# Shaping an antibody against Death-on-curing protein

An aspartate in a loop of the Death-on-curing protein from Pseudomonadota stood out at this site: the starting antibody Fv met it with a salt bridge and with both side-chain and backbone hydrogen bonds. Every structure and outcome here came from computational prediction, not from measurement.

Target: MSSWRWIRADLVYAVHEIQLARHGGLDGIRDKNAVESALARPEQLDAYGNPKPDTADLAAAYAYGFARNHGFSDGNKRTAWVIARVFLADNGLSLQFSEIDAIHTMESVANGSLEEKQLADWFRQRIV

Starting antibody: VH: QVQLQESGPGLVKPSETLSLTCTVSGFSISRAYWHWVRQAPGKGLEWLGVIYHDGDTDYNTPFTSRLTISVDTSKNQFSLKLSSVTAADTAVYYCARNSTSSLVHWGQGTLVTVSS VL: EIVLTQSPDFQSVTPKEKVTITCRASQSVSSFLHWYQQKPDQSPKLLIKHATLLHSGIPSRFSGSGSGTDFTLTINSLEAEDAATYYCQQGKDNPWTFGQGTKLEIK

Predicted complex (target, then binder):
């Protein structure tokens, strides 16, 4: 059995709370199904994807889902970024990146100019 | 430090309107959603409704015709009006702050008695 | 409307023992289930959010588990100060609903 250490729902909510405490923003969740979908997509991709997704694909699925699904009222981008990093770290992988590049990349995801597969490539190039 | 405080008359006559205000300090009212919850003496908690940051509201089904929740951002307050009250509306009324899908900060509660 | 049924309604417990309270939802609430403690003449206090996440400042003897429809609040070593009424609450769908409450007393 090849099993990844998946992101737990309670971790998502804890991370979001920390992002709001540090950076401000509206404290709310109005589309709970969007949050659940973003959480479920990487596991679905792993279960049904062909070819089988790698860790970069899975990290990108998390980050893309949380940033694009807009389940939280604020803090979606920052939460998305942190969740993807935690996924990689929990699975024994490190990411090397510049803060400015990461900010730009996540902004591009949020505004629709960077697609999920491109985000996967971005992660793949930086996994060490 | 976020604090919520309910205020308003503790005694209301039957058929009149119960009116309460929640004053929020230490937090901008425009940064969260806000709820009213009540508890009849010796009974459990009953959710009344929520007001969102944009002024939209959602009320528990039994109260949709009688309940109004509103916000005054200039005073950092939100309020509850419950019309046509009866003895069944006697309860401790709480205001509370929404955090995701839970209620993280509560006021101390105010007892409202409906009696002639 | 999602109905939350707690069990038991009342429990008398010896200090230091493990206490388990259950909450069953009439339909799935995913992880949008929260636990509160209410002491006499006080407002409710958030203990556990999102089924399993301990709220800031809450002692580690409290824990939560479950997802979907079946949830549990556990107090691993009961303290005298834990005598209170406990409520579960779902925030999945409006109207938000609470369980009927579980009153814990000290023997």
């Amino acid at each position: 059995m090849s099993s990844w250490r998946w992101i737990r729902a309670d971790l998502v909510y804890a991370v979001h709370e920390i992002q709001l405490a540090r950076h401000g923003g509206l404290d709310g969740i109005r589309d709970k199904n969007a949050v659940e979908s973003a959480l479920a997509r990487p596991e679905q991709l792993d279960a049904y994807g062909n070819p089988k997704p790698d860790t970069a694909d899975l990290a990108a699925a998390y980050a893309y889902g949380f940033a694009r699904n807009h389940g939280f009222s604020d803090g979606n981008k920052r939460t998305a970024w942190v969740i993807a990093r935690v996924f990689l770290a929990d699975n024994g992988l490190s990411l090397q990146f510049s803060e400015i590049d990461a900010i730009h990349t996540m902004e591009s995801v949020a505004n629709g100019s960077l697609e999920e597969k491109q985000l996967a490539d971005w992660f793949r190039q930086r996994i060490v | 430090q976020v604090q919520l405080q309910e205020s308003g008359p503790g005694l209301v006559k039957p058929s009149e309107t119960l009116s309460l205000t929640c004053t929020v300090s230490g937090f901008s009212i425009s940064r969260a959603y806000w709820h009213w919850v009540r508890q009849a003496p010796g009974k459990g908690l009953e959710w009344l409704g929520v007001i969102y940051h944009d002024g939209d509201t959602d009320y528990n089904t039994p109260f949709t015709s009688r309940l109004t929740i509103s916000v005054d951002t200039s005073k950092n307050q939100f309020s509850l009006k419950l019309s046509s009250v009866t003895a069944a509306d006697t309860a401790v009324y709480y205001c509370a702050r929404n955090s995701t899908s839970s209620l993280v900060h509560w006021g101390q509660g105010t007892l409202v008695t409906v009696s002639s | 409307e999602i109905v939350l049924t707690q069990s038991p309604d009342f429990q008398s417990v010896t200090p230091k023992e493990k206490v388990t309270i259950t909450c069953r939802a009439s339909q799935s609430v995913s992880s949008f289930l929260h636990w509160y403690q209410q002491k006499p003449d006080q407002s409710p206090k958030l203990l556990i959010k999102h089924a399993t996440l301990l709220h800031s400042g809450i002692p580690s003897r409290f824990s939560g588990s479950g997802s979907g429809t079946d949830f549990t609040l556990t107090i691993n070593s009961l303290e005298a100060e834990d005598a209170a009424t406990y409520y579960c609450q779902q925030g999945k769908d409006n109207p938000w609903t609470f369980g009927q409450g579980t009153k814990l007393e000290i023997k």

Residues are numbered sequentially along each chain, not by an antibody scheme. The aspartate was target Asp27, and the heavy chain covered its loop. The light chain lay against the neighbouring helices, which carried target Tyr13, Lys32 and Glu36.

## Trial 1: Light-chain Trp96Tyr

The predicted outcome of light-chain Trp96Tyr was no real change in binding. The tryptophan, in CDR-L3, had no consistent contact with the target, and the smaller tyrosine only grazed target Lys32. Neither ring offered much direct interaction, and the starting design was retained.

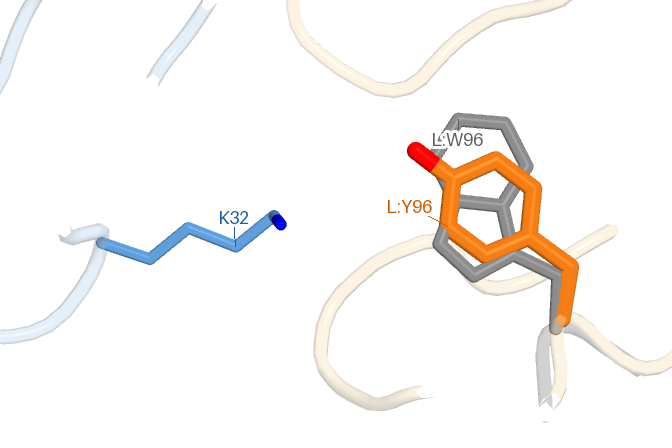
Light-chain Trp96Tyr near target Lys32, with the old side chain in gray, the new one in orange and the target in blue. These views use one predicted model apiece and draw its polar contacts as dashes; only those that persist from model to model count as bonds in the text.

## Trial 2: Light-chain Ser30Arg

With light-chain Ser30Arg in place, the antibody was predicted to underperform the best design so far. The CDR-L1 serine had hydrogen-bonded to target Glu36. Arginine lay against that glutamate without forming a salt bridge and bonded to target Asn33 instead, while heavy-chain Thr100 lost its packing against target Ile29. A short, well-placed hydroxyl probably suited this spot better than a long charged arm, and serine stayed.

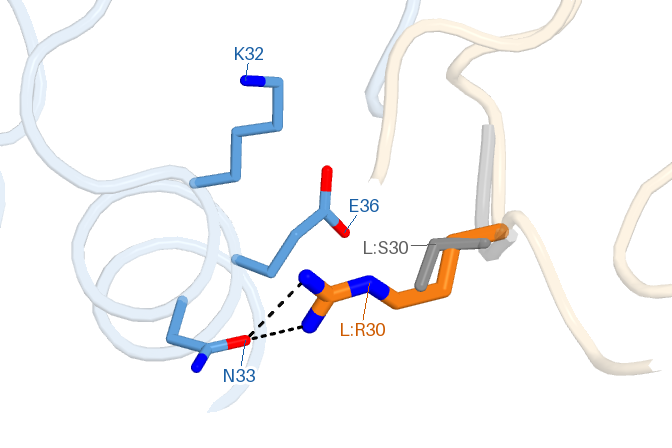
Light-chain Ser30Arg with target Lys32, Asn33 and Glu36.

## Trial 3: Heavy-chain Ser99Ile

Heavy-chain Ser99Ile made the modelled binding far worse and was discarded. The CDR-H3 serine had hydrogen-bonded to target Asp27, which the greasy side chain of isoleucine cannot do. The variant could not be placed reliably on the target, so blaming the missing hydroxyl or the added bulk remained an inference.

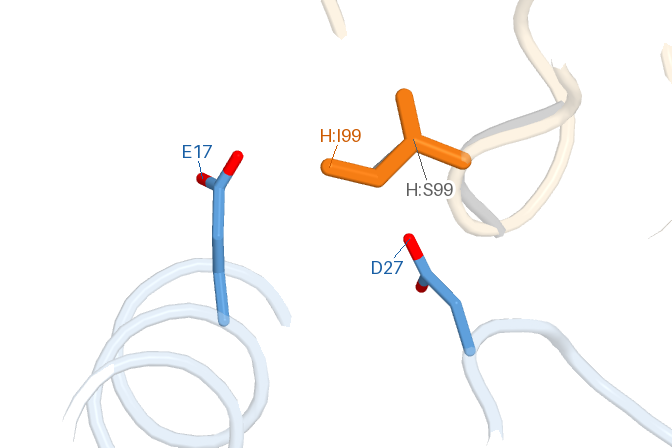
Heavy-chain Ser99Ile with target Glu17 and Asp27.

## Trial 4: Light-chain Ser31Trp

In the prediction, the light-chain Ser31Trp variant seemed to bind less strongly than the best design so far. This CDR-L1 serine had only brushed target Ala9 and Tyr13, whereas tryptophan rested against Ala9. The added contact did not explain the loss, and serine was kept.

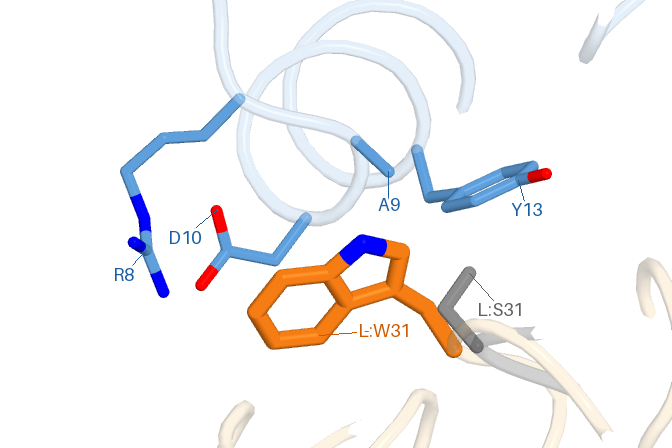
Light-chain Ser31Trp with target Arg8, Ala9, Asp10 and Tyr13.

## Trial 5: Light-chain Phe32Tyr

Light-chain Phe32Tyr resulted in a loss of predicted binding. The CDR-L1 phenylalanine had nestled among target Tyr13, Ile29, Lys32 and Glu36. Tyrosine added hydrogen bonds to Tyr13 and Glu36 but gave up the nonpolar contact with Ile29. Burying a hydroxyl means stripping away its water, and the new bonds may not have repaid that cost. Phenylalanine remained.

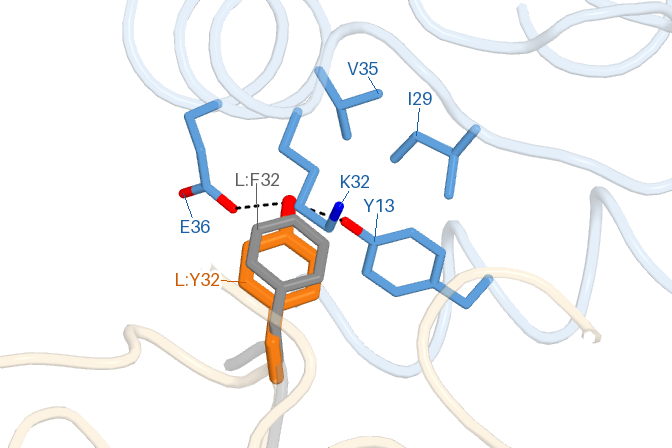
Light-chain Phe32Tyr with target Tyr13, Ile29, Lys32, Val35 and Glu36.

## Trial 6: Light-chain Lys92Arg

With light-chain Lys92Arg, the modelled antibody appeared to match the best design so far. The CDR-L3 lysine had made only glancing contact with target Lys32, Asn33 and Glu36. Arginine formed a hydrogen bond to Asn33 and a salt bridge with Glu36, yet these brought no clear benefit, and the substitution was not adopted.

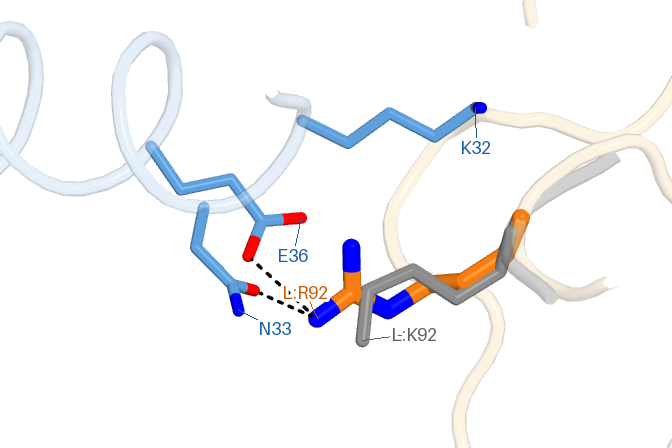
Light-chain Lys92Arg with target Lys32, Asn33 and Glu36.

## Trial 7: Heavy-chain Ala32Ser

Heavy-chain Ala32Ser left the computed binding essentially unchanged. At this CDR-H1 position, both residues merely skimmed target Leu26 and Asp27. The added hydroxyl apparently found no partner on the target, and alanine stayed.

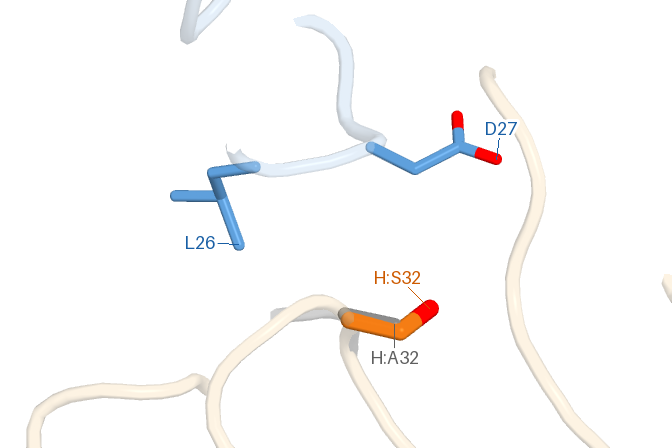
Heavy-chain Ala32Ser with target Leu26 and Asp27.

## Trial 8: Heavy-chain Ser99Thr

The heavy-chain Ser99Thr variant was predicted to bind far less strongly than the best design so far. Threonine retains a hydroxyl, but no trustworthy bound arrangement emerged to show whether the hydrogen bond to target Asp27 survived. Both threonine and isoleucine branch at the beta carbon, so crowding or a change in CDR-H3 shape could account for both results. Serine was kept.

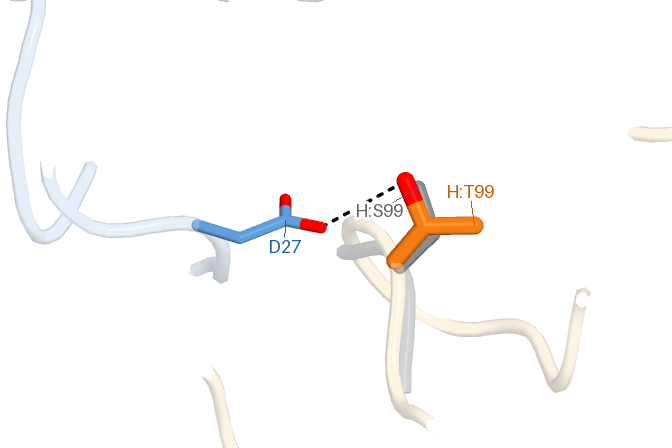
Heavy-chain Ser99Thr with target Asp27.

## Trial 9: Light-chain Phe32Gly

The outcome of light-chain Phe32Gly was a large predicted loss of binding, and it was dropped. Glycine removed the ring that had lain against target Tyr13, Ile29, Lys32 and Glu36, and the complex could not be modelled with confidence. Lost packing was a plausible cause, perhaps compounded by a more flexible CDR-L1.

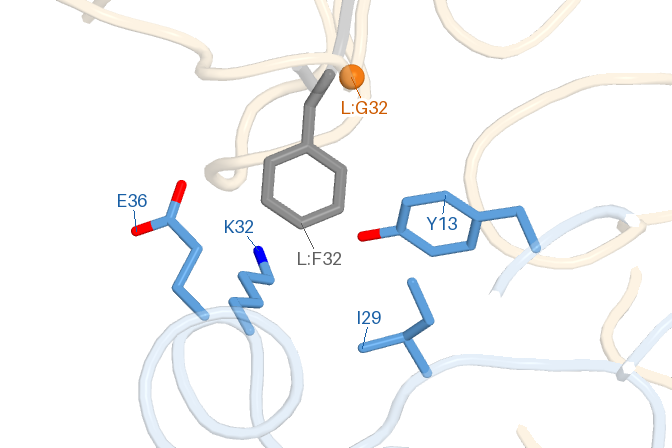
Light-chain Phe32Gly with target Tyr13, Ile29, Lys32 and Glu36.

## Trial 10: Light-chain Gly91Ser

With light-chain Gly91Ser in place, the antibody was predicted to outbind the best design so far, and the substitution was carried forward. Both residues hydrogen-bonded to target Lys32 through the CDR-L3 backbone. Elsewhere, light-chain Leu53 gained packing against target Asp10 and Tyr13. Serine allows fewer backbone shapes than glycine, so it may have steadied the loop and adjusted how the light chain sat.

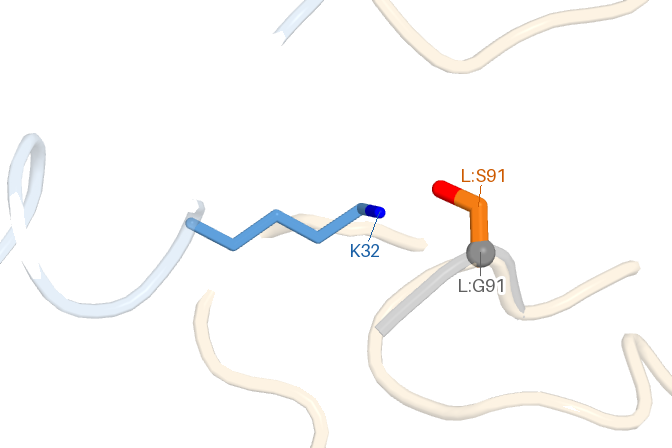
Light-chain Gly91Ser with target Lys32.

## Trial 11: Light-chain Trp96Tyr

Light-chain Trp96Tyr, now made alongside light-chain Ser91, improved the predicted binding and joined the best design so far. Tyrosine again just grazed target Lys32, where tryptophan had made no lasting contact. Heavy-chain Arg31 gained a hydrogen bond to the backbone of target Gly25, while heavy-chain Tyr33 lost its packing against target Leu26.

The same substitution had been neutral in trial 1, so its value apparently depended on Ser91. The pair may have reshaped CDR-L3 together, although the contacts did not establish this.

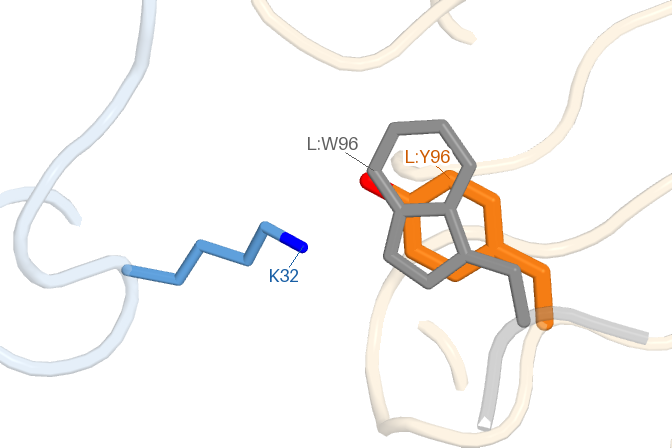
Light-chain Trp96Tyr with target Lys32.

## Trial 12: Light-chain His50Trp

As modelled, the light-chain His50Trp variant bound far less strongly than the best design so far. The CDR-L2 histidine had rested on target Tyr13. Tryptophan spread across target Asp10, Tyr13 and Glu17, while light-chain Leu53 lost its contact with Asp10. The large, mostly nonpolar ring may have crowded its neighbour and screened the acidic groups from water. Histidine stayed.

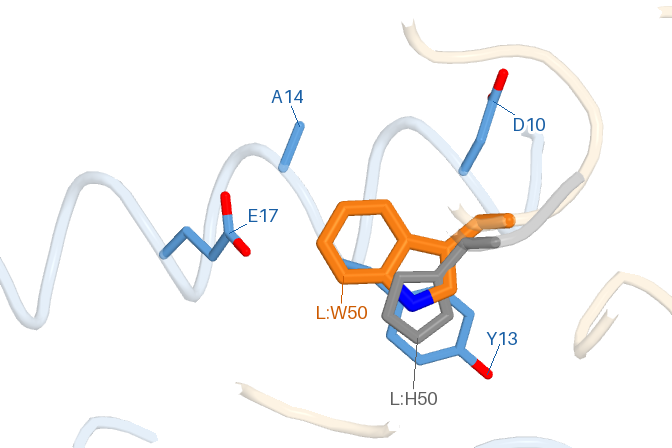
Light-chain His50Trp with target Asp10, Tyr13, Ala14 and Glu17.

## Trial 13: Light-chain Leu33Val

Light-chain Leu33Val produced no real change in computed binding and was not carried forward. Neither residue at this CDR-L1 position stayed in touch with the target, which probably explained why trading one nonpolar side chain for another mattered little.

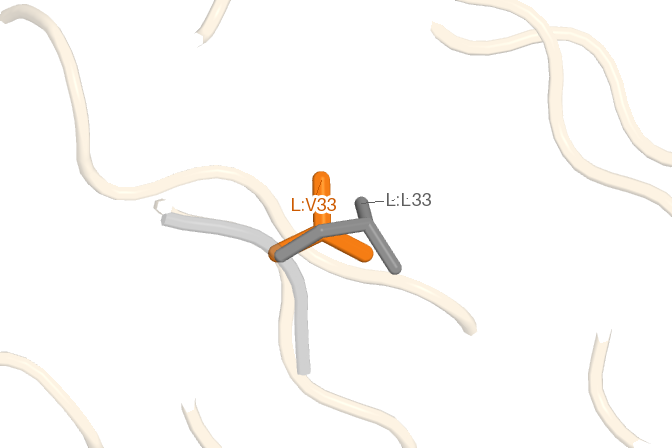
Light-chain Leu33Val, with no target residue near enough to be drawn.

## Trial 14: Light-chain Phe32Gly

With light-chain Phe32Gly added to Ser91 and Tyr96, the antibody was predicted to fall far short of the best design so far. Glycine kept none of the ring's packing against target Tyr13, Ile29, Lys32 and Glu36. Heavy-chain Tyr33 regained contact with target Leu26, but heavy-chain Arg31 lost its bond to target Gly25. The ring appeared necessary in both backgrounds and was retained.

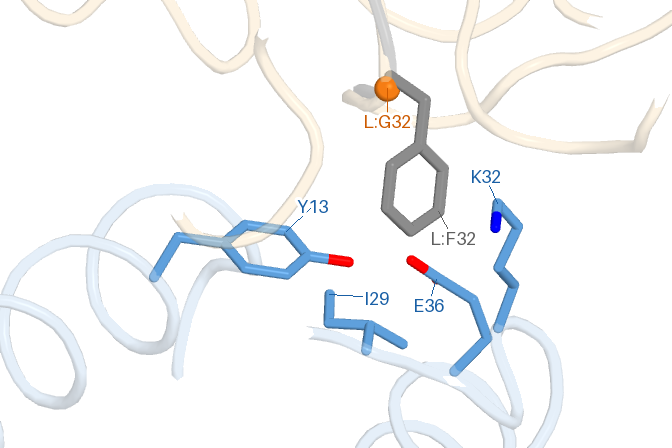
Light-chain Phe32Gly with target Tyr13, Ile29, Lys32 and Glu36.

## Trial 15: Light-chain Lys92Leu

Light-chain Lys92Leu made the expected binding far worse and was rejected. Although the lysine had been peripheral in the starting design, by now it formed a salt bridge with target Glu36. Uncharged leucine lost that pairing and only brushed target Lys32. Together with the earlier tolerance of arginine, this suggested that positive charge mattered here.

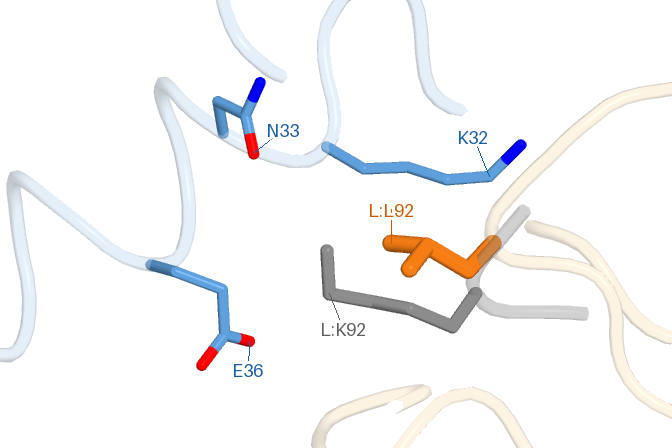
Light-chain Lys92Leu with target Lys32, Asn33 and Glu36.

## The final design and what the target wanted

The best design overall carried light-chain Gly91Ser and Trp96Tyr. It was predicted to bind far better than the start, although confidence in its modelled interface was moderate.

Final antibody: VH: QVQLQESGPGLVKPSETLSLTCTVSGFSISRAYWHWVRQAPGKGLEWLGVIYHDGDTDYNTPFTSRLTISVDTSKNQFSLKLSSVTAADTAVYYCARNSTSSLVHWGQGTLVTVSS VL: EIVLTQSPDFQSVTPKEKVTITCRASQSVSSFLHWYQQKPDQSPKLLIKHATLLHSGIPSRFSGSGSGTDFTLTINSLEAEDAATYYCQQSKDNPYTFGQGTKLEIK

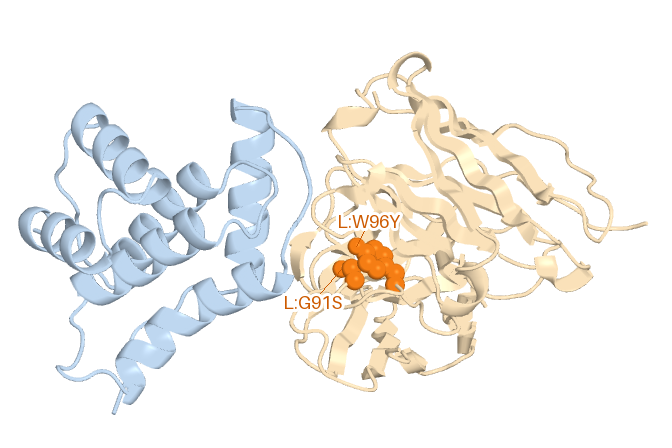
The whole final complex, with the target in pale blue, the antibody in pale orange and the side chains that differ from the start as orange spheres.

On the heavy chain, the predictions favored a close polar fit around target Asp27, supplied by the charge of Arg97, the hydroxyl of Ser99 and hydrogen bonds from Arg31, His53 and Thr100. Of these, only position 99 was varied, and it preferred small, unbranched serine.

On the light chain, they favored phenylalanine at 32 against target Tyr13 and Ile29, and compact histidine at 50. Target Glu36 was best served by a short hydrogen-bond donor at light-chain 30 and a positive side chain at light-chain 92. In CDR-L3, serine at 91 helped, and tyrosine at 96 helped once that serine was present. Light-chain Lys49 and Thr52 paired with target Glu17 and Asp10, respectively, but were never varied.

The predictions disfavored beta-branching at heavy-chain 99, bulky replacements at light-chain 30, 31 and 50, removing or hydroxylating the ring at light-chain 32, and replacing the charge at light-chain 92 with leucine. Extra contacts alone were a poor guide, since the predicted gains came from substitutions that added little direct contact of their own.